# Shaping a minibinder against a SLOG family protein

The starting design was a 64-residue minibinder, a short strand followed by two helices, modelled against a SLOG family protein from Actinomycetes. All structures and binding effects described here were computed, not measured.

Target sequence: MTDRRILITGSRAWQNGGLIGELLGQQIAYLDAGGTLTVVHGACPRGADAHAAQWVEETAAFYSRPDLTAWRIVAEPHPALWRPAGVFDKAAGFRRNAEMVNLGADLVLAFIRDRSKGATHTAHLAVDAGLVLRVYRETSA

Starting binder sequence: DRTYEEPPPSEADFQEFKQIVKDFKKSLIKAVDSGASEEEFNRIREKYKADILKFIEMLERKNQ

Modelled complex:
């Protein structure tokens, strides 16, 4: 009703951060007064996660002023635990993505560059969980 | 999934949305500076939401 939860998944090579920001900004239309937009992502330092994190940081800075507070814009990062016992765990990213999907979302936005397998797999998990999914693609020239 | 793929917005569409955001932020700041009532703030917020919804509706028509 008053809040929206958006799951971002996408390629570490994703370039068009402006598209991500536009799509997230559109979600404000569905918030009630004082509502919270939560942007869920995998906390990767590059690509779709990084663009989403940057958009949240910039947008929250504008609305953090008490006299402008209309809606709350927050990130929910889910970094993968790559070394749970000090040993590299190659499946950590996959488990982190499944955890995010299992928490649920009002919308999943997938940003797939070329043939990214990780983003494609998370998109399939979202469909299997019955979540609403939108897929955006870009290719290297 | 095959049925979930979306076309990218055109540059013109992208700039139109950026203008909606700019206009909203400008209106909010002006309202703060003028000491506007809570009713006026609510009108500004509702106009912004309506502008976004009209923009979304326009994109959906273009993509049919």
């Amino acid at each position: 009703m008053t809040d929206r939860r958006i799951l971002i998944t996408g390629s570490r090579a994703w370039q068009n951060g402006g598209l991500i920001g536009e799509l997230l900004g559109q979600q404000i239309a569905y918030l009630d007064a004082g509502g919270t937009l939560t942007v869920v992502h995998g906390a990767c330092p590059r690509g779709a996660d990084a663009h989403a994190a940057q958009w949240v940081e910039e947008t929250a800075a504008f609305y953090s002023r008490p006299d402008l507070t209309a809606w709350r814009i927050v990130a929910e990062p889910h970094p993968a635990l790559w070394r749970p016992a000090g040993v590299f765990d190659k499946a950590a990213g996959f488990r982190r993505n499944a955890e995010m999907v299992n928490l649920g979302a009002d919308l999943v936005l997938a940003f797939i560059r070329d043939r990214s397998k990780g983003a494609t797999h998370t998109a399939h998990l979202a469909v299997d969980a019955g979540l609403v999914l939108r897929v955006y693609r870009e290719t290297s020239a | 999934d095959r049925t979930y793929e979306e076309p990218p917005p055109s540059e013109a569409d992208f700039q139109e949305f950026k203008q909606i955001v700019k206009d909203f932020k400008k209106s909010l700041i002006k309202a703060v500076d003028s000491g506007a009532s809570e009713e006026e703030f609510n009108r500004i917020r509702e106009k912004y939401k309506a502008d976004i919804l009209k923009f979304i509706e326009m994109l959906e028509r273009k993509n049919q």

The binder's strand made backbone hydrogen bonds to target Val135, while its Glu5 and Glu6 formed salt bridges with target Arg137 and Arg134. Its first helix ran from target Gly18 and Glu22 toward Phe62 and Leu68. Its second covered target Gln26, Ala29, Tyr30 and Trp71.

Each mutant was made from, and compared with, the best binder so far, called the incumbent.

## 1. Tyr4→Trp/Arg45→Ala

Tyr4, in the binder's strand, lay against target Val127 and Leu133 and bonded to the Val135 backbone. Binder Arg45, in the second helix, rested on target Ala70 and Trp71.

The pair was predicted to destabilize the complex greatly and was dropped. No reliable binding arrangement emerged, so contacts could not show whether the bulkier ring, the shortened side chain or both were responsible.

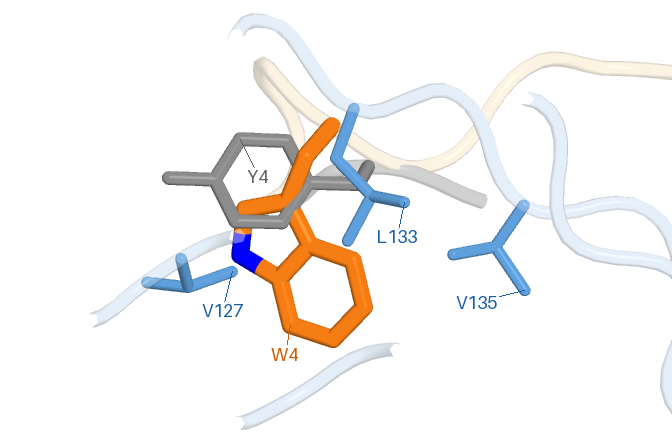
Tyr4→Trp beside target Val127, Leu133 and Val135, with the old side chain gray, the new one orange and target residues blue. Throughout, dashed lines are the polar contacts of just the one model drawn; some don't hold up in repeat predictions, and the text doesn't count them.

## 2. Tyr48→Val/Phe55→Tyr

In the binder's second helix, Tyr48 touched target Ile28 and Trp71, while Phe55 only grazed target Glu22 and Gln26.

A large stabilization was predicted, and this mutant became the incumbent. Val48 kept the Trp71 contact, Tyr55 lay against Glu22 and hydrogen-bonded to it, and binder Pro8 gained contact with target Leu19. A hydroxyl donating to a carboxylate is a plausible source of the gain, although the smaller residue at 48 may also have helped.

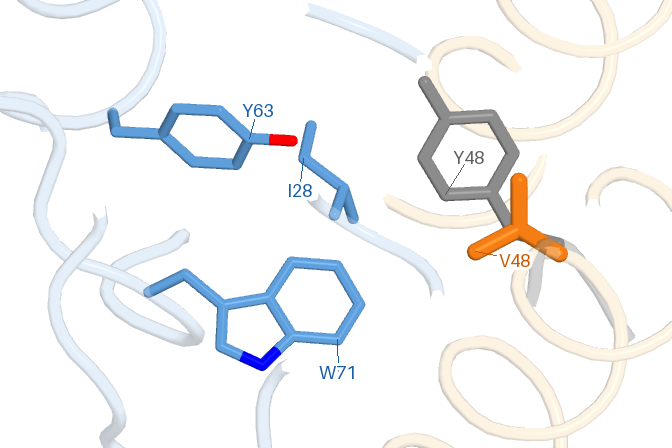
Tyr48→Val with target Ile28, Tyr63 and Trp71.

## 3. Phe17→Tyr/Leu59→Tyr

Phe17, in the binder's first helix, covered target Glu22, Gly25 and Gln26. Leu59, in its second, just reached Glu22 and Gln26.

This mutant was predicted to destabilize the complex strongly and was discarded. Tyr17 kept the same neighbours and Tyr59 found no lasting partner, while binder Pro8 and Leu28 lost target Leu19 and Leu68, respectively. Such distant losses suggest that the binder shifted, though neither mutation could be singled out.

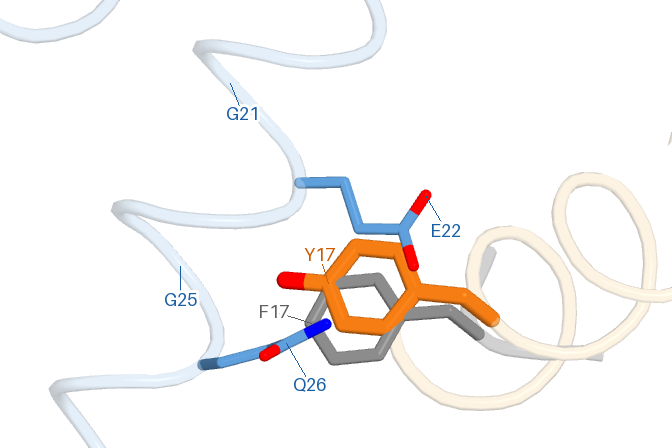
Phe17→Tyr with target Gly21, Glu22, Gly25 and Gln26.

## 4. Phe24→Met/Tyr55→Arg

The binder's first-helix Phe24 sat against two target aromatics, Tyr63 and Trp71, and its Tyr55 hydrogen-bonded to target Glu22.

The prediction was a large destabilization, so the incumbent stayed. The mutant could not be placed on the target with confidence. Replacing two rigid rings with flexible chains may have cost too much shape complementarity, even though arginine can in principle pair with glutamate.

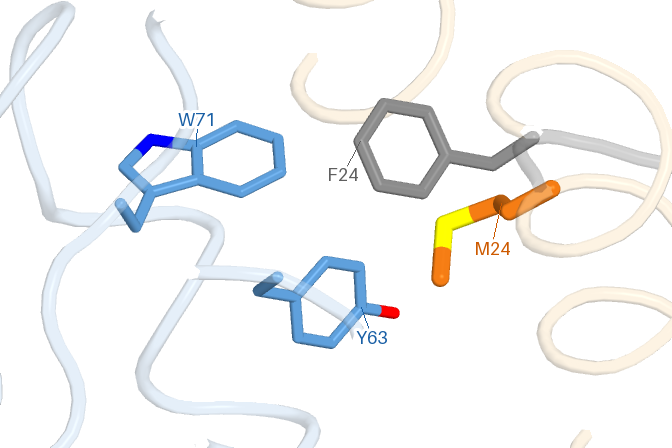
Phe24→Met with target Tyr63 and Trp71.

## 5. Glu6→Val/Phe41→Lys

Binder Glu6 formed a salt bridge with target Arg134, touched Tyr136 and bonded to the Val135 backbone. Phe41, in the binder's second helix, brushed target Asp67.

Together the mutations were predicted to stabilize the complex, and both were carried forward. Val6 gave up the salt bridge but kept the other contacts, Lys41 remained marginal, and binder Leu28 lost target Phe62. These contacts do not explain the gain. Valine's preference for strands, or a positive charge near Asp67, might have contributed.

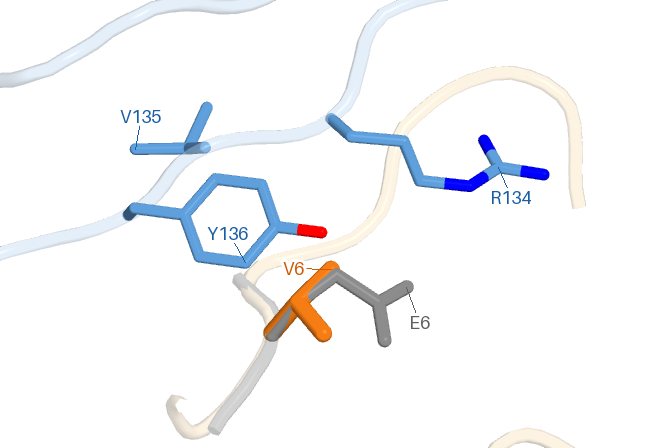
Glu6→Val with target Arg134, Val135 and Tyr136.

## 6. Tyr4→Lys/Phe14→His

Binder Tyr4 now leaned on target Arg134 and made backbone hydrogen bonds with Leu133 and Val135. Phe14, in the binder's first helix, touched target Gly18 and Glu22.

Predicted to stabilize the complex, this mutant became the incumbent. Lys4 preserved the strand contacts despite bringing a like charge near Arg134. His14 stayed against Gly18 and hydrogen-bonded to Glu22. A polar partner for that carboxylate is the likelier benefit, but the mutations were not tested separately.

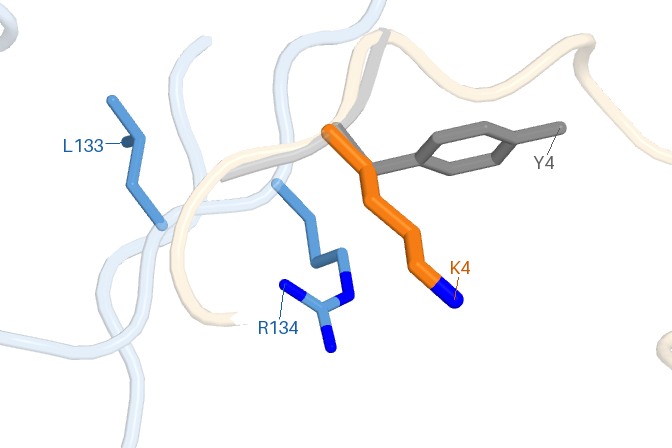
Tyr4→Lys with target Leu133 and Arg134.

## 7. Val6→Asp/Arg45→Lys

Binder Val6 touched target Arg134 and Tyr136 and paired with the Val135 backbone. Binder Arg45 lay across target Ala70 and Trp71, hydrogen-bonding to the Thr69 backbone.

Predicted stability was about the same, and the incumbent was retained. Lys45 reproduced arginine's contacts, as another long, positive side chain might. Asp6 kept only faint contact, and binder Pro9 lost target Leu19. Renewed contact between binder Val48 and Trp71 may have offset these losses.

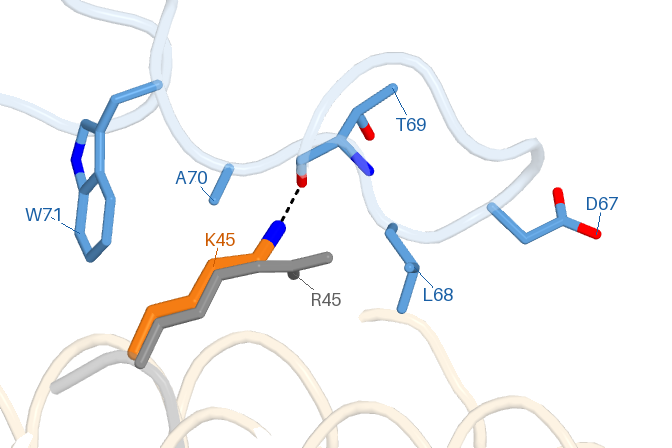
Arg45→Lys with target Thr69, Ala70 and Trp71.

## 8. Lys4→Glu/Val6→Leu

Both binder residues paired with the target strand and touched its Arg134, with Val6 also meeting target Tyr136.

The mutant was predicted to neither stabilize nor destabilize the complex and was not kept. Glu4 turned a like-charge encounter into a salt bridge, Leu6 retained valine's contacts, and binder Pro9 lost target Leu19. The backbone bonds survived, suggesting that charge at position 4 mattered little. Salt bridges often gain little over interactions with water.

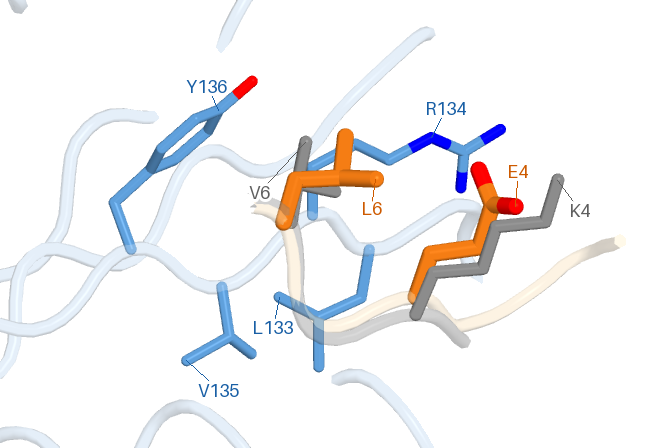
Lys4→Glu/Val6→Leu with target Leu133, Arg134, Val135 and Tyr136.

## 9. Phe17→Tyr/Arg45→Glu

Binder Phe17 lay over target Glu22, Gly25 and Gln26, while binder Arg45 engaged the target loop from Thr69 to Trp71.

No appreciable change in stability was predicted, and the incumbent stood. Tyr17 lost Gln26 and Glu45 held only Trp71, but binder Lys41 gained a possibly compensating hydrogen bond to the target Asp67 backbone. Tyrosine's tolerability here suggests that mutant 3 suffered from Leu59→Tyr or from that particular combination.

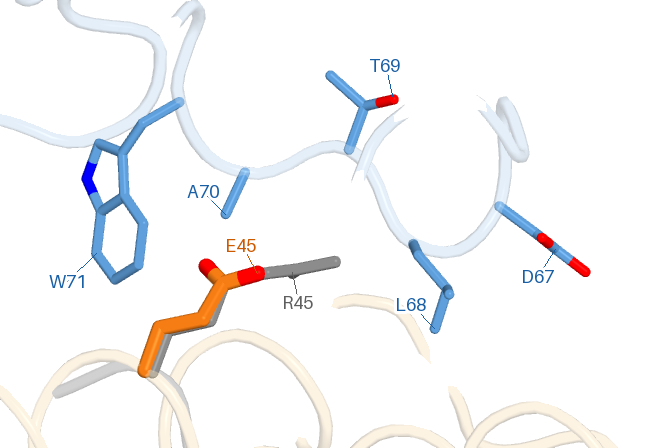
Arg45→Glu with target Asp67, Thr69, Ala70 and Trp71.

## 10. Glu5→Asp/Val48→Ala

Binder Glu5 formed a salt bridge with target Arg137, and binder Val48 only skimmed target Trp71.

Shortening both left predicted stability essentially unchanged, and neither was adopted. Asp5 kept the bridge and touched target Val135, while Ala48 had no persistent contact. The shorter acid apparently had enough reach, and position 48 seemed to contribute little direct binding.

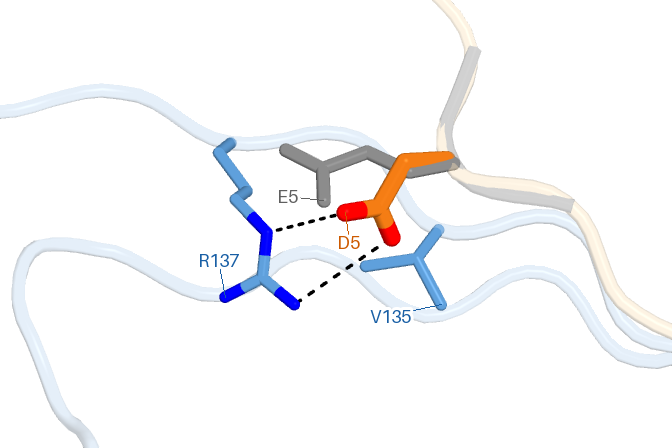
Glu5→Asp with target Val135 and Arg137.

## 11. Asp1→Gln/Leu53→Trp

The binder's terminal Asp1 hydrogen-bonded through its backbone to target Arg134. Its second-helix Leu53 rested on target Ala29 and Tyr30.

The complex was predicted to be about as stable as before, so the incumbent remained. Gln1 kept the backbone bond, which needs no particular side chain. Trp53 touched only Tyr30, binder Ile56 lost that same residue, and binder Lys49 gained target Ile28. The larger ring seemed to redistribute packing without improving it.

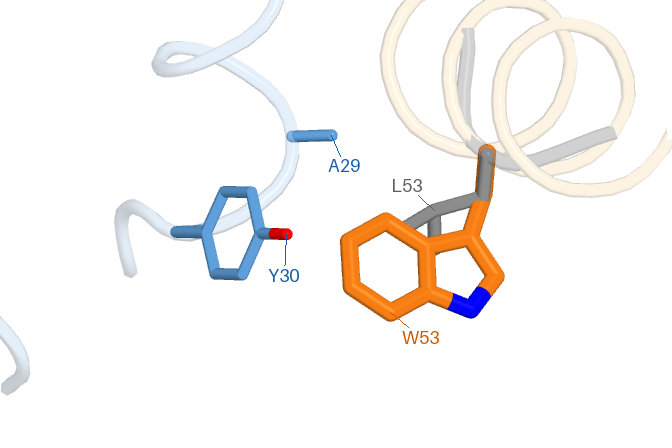
Leu53→Trp with target Ala29 and Tyr30.

## 12. Phe24→Tyr/Leu28→Tyr

On the binder's first helix, Phe24 met target Tyr63 and Trp71, and Leu28 met target Leu68.

This pair was predicted to be neutral and was set aside. Tyr24 kept Trp71 but lost Tyr63, and Tyr28 kept Leu68. Binder Val48 gained Trp71, while binder Arg45 lost its bond to target Thr69. The patch apparently had room for tyrosines but offered their hydroxyls no partner.

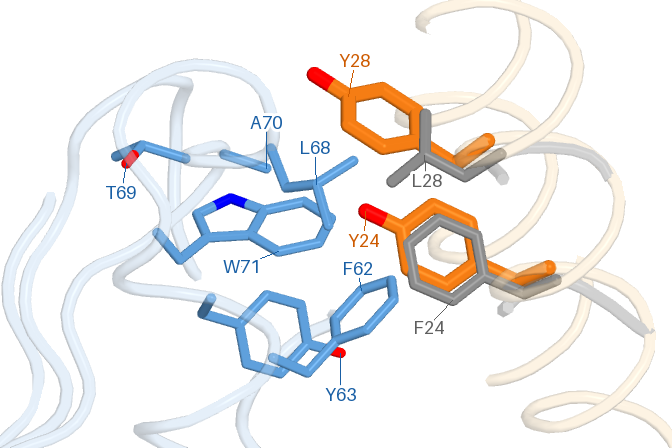
Phe24→Tyr/Leu28→Tyr with target Phe62, Tyr63, Leu68 and Trp71.

## 13. Pro8→Ala/Leu28→Ala

Pro8, in the loop after the binder's strand, touched target Leu19, and binder Leu28 touched target Leu68.

Predicted stability hardly moved, and the incumbent stayed. Ala8 still reached Leu19, whereas Ala28 only grazed target Phe62 and Leu68. Binder Ile29 lost Leu68, and binder Arg45 lost its bond to target Thr69. New contacts from binder Phe24, Lys41 and Val48 to target Thr69, Asp67 and Trp71, respectively, may have compensated.

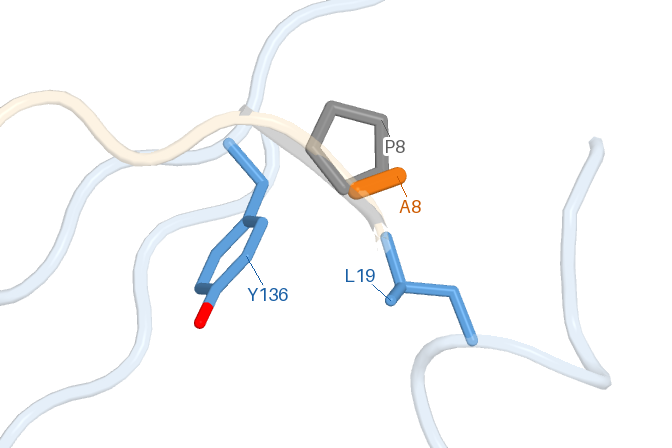
Pro8→Ala with target Leu19 and Tyr136.

## 14. Arg2→Leu/His14→Tyr

Arg2, just before the binder's strand, touched target Gly130 and hydrogen-bonded to its backbone, while its own backbone bonded to target Leu133 and Arg134. Binder His14 touched target Gly18 and hydrogen-bonded to Glu22.

The mutations were predicted to destabilize the complex and were rejected. Leu2 kept its main-chain bonds and touched target Gly130 and Val132, and Tyr14 lay against Gly18 and Glu22. Each position had lost a side-chain hydrogen bond, and either loss could explain the decline.

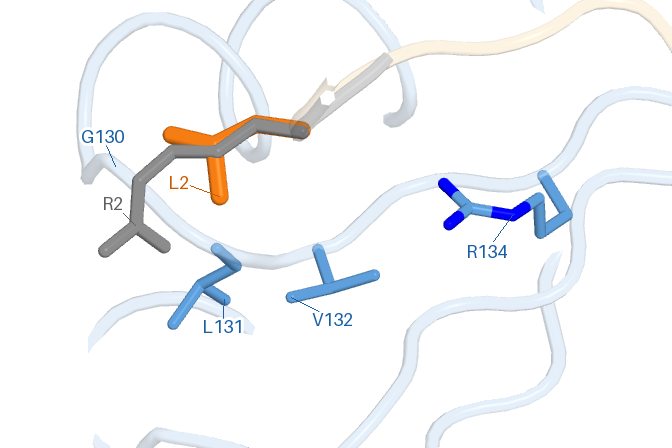
Arg2→Leu with target Gly130, Leu131, Val132 and Arg134.

## 15. Thr3→Ser/Lys49→Thr

Thr3, in the binder's strand, touched target Leu133. Lys49, in its second helix, lay against target Ala29 and Trp71 and bonded to the Leu31 backbone.

The prediction showed no clear change in stability, so neither mutation was kept. Ser3 retained Leu133, Thr49 retained only Ala29, and binder Pro9 lost target Leu19. The contacts do not explain why these losses cost so little.

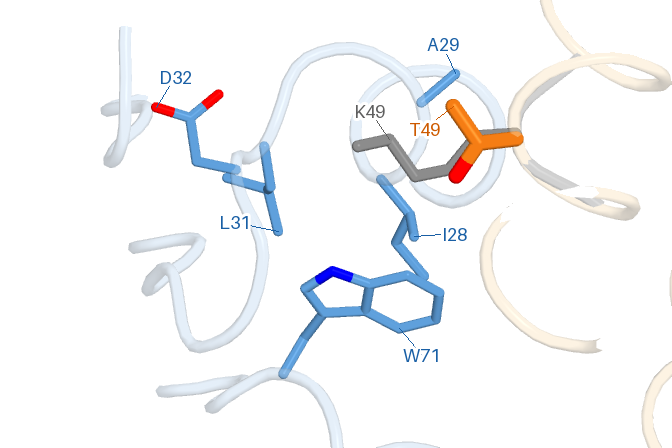
Lys49→Thr with target Ala29, Leu31 and Trp71.

## 16. Pro8→Leu/Phe17→Arg

Binder Pro8 sat against target Leu19, and binder Phe17 spanned target Glu22, Gly25 and Gln26.

Strong destabilization was predicted, leaving the incumbent in place. Leu8 made only glancing contacts, Arg17 held only Glu22, and binder Ile29 lost target Leu68. Glycine leaves a flat spot on a helix that a ring can cover, so losing the aromatic over Gly25 is a likely cause. Leucine may also have fitted the loop poorly.

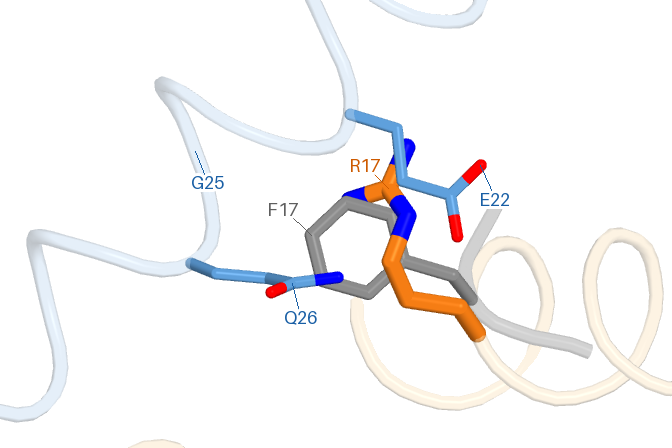
Phe17→Arg with target Glu22, Gly25 and Gln26.

## 17. Glu5→Asp/Ile29→Val

Binder Glu5 paired with target Arg137, and Ile29, in the binder's first helix, touched target Phe62 and Leu68.

This mutant was predicted to match the incumbent's stability and did not replace it. Asp5 again kept the salt bridge and touched target Val135, while Val29 retained both partners. Isoleucine's extra carbon appeared dispensable.

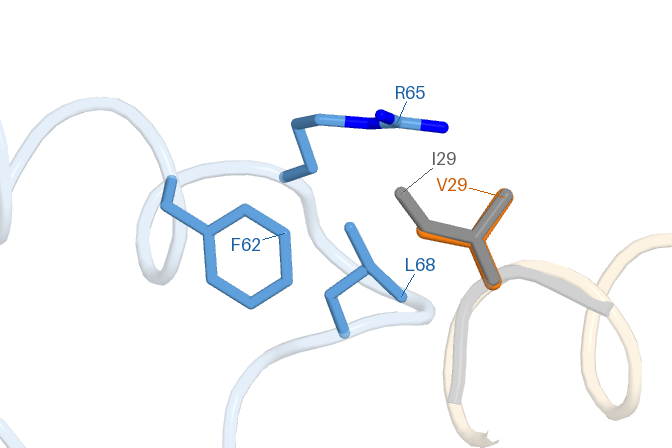
Ile29→Val with target Phe62, Arg65 and Leu68.

## The best design and what the target wants

Mutant 6 was the best overall, carrying Tyr4→Lys/Glu6→Val/Phe14→His/Phe41→Lys/Tyr48→Val/Phe55→Tyr. Its interface was modelled with confidence, and its complex was predicted to be far more stable than the starting one.

Final binder sequence: DRTKEVPPPSEADHQEFKQIVKDFKKSLIKAVDSGASEEEKNRIREKVKADILKYIEMLERKNQ

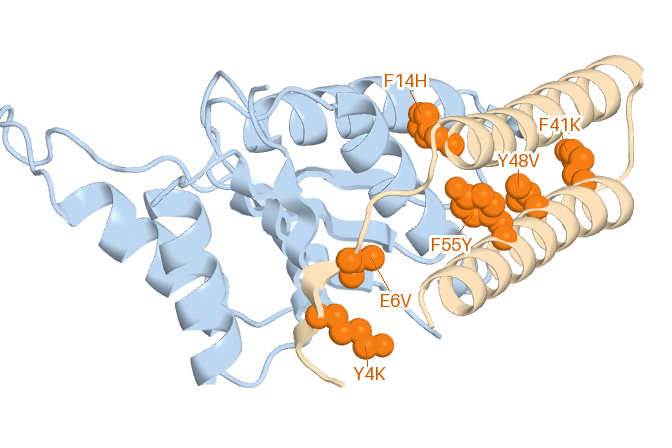
The final complex, with the target pale blue, the binder pale orange and side chains that differ from the start as orange spheres.

Because mutations came in pairs, preferences at single positions remain inferences. The predictions favor a binder strand whose backbone pairs with target Leu133 and Val135, with either acid at position 5 facing target Arg137. Salt bridges to target Arg134 appear optional. They also favor hydrogen-bonding partners for target Glu22, supplied by binder His14 and Tyr55, and an aromatic ring at 17 over target Gly25. Binder Arg2 may add a useful bond to target Gly130.

The rest of the favored interface is largely hydrophobic: an aromatic at binder position 24 against target Trp71, aliphatic residues at 29 and 32 near target Leu68, and nonpolar residues at 52, 53 and 56 along target Gln26, Ala29 and Tyr30. Positions 32, 52 and 56 were never varied. Position 45 accepted long side chains of either charge, and 48 can be small.

The predictions argue against flexible replacements for the rings at binder positions 17, 24 and 55, and against giving up the side-chain hydrogen bonds at 2 and 14 together. They also disfavor the combinations that placed tyrosine at 59, or tryptophan at 4 with alanine at 45.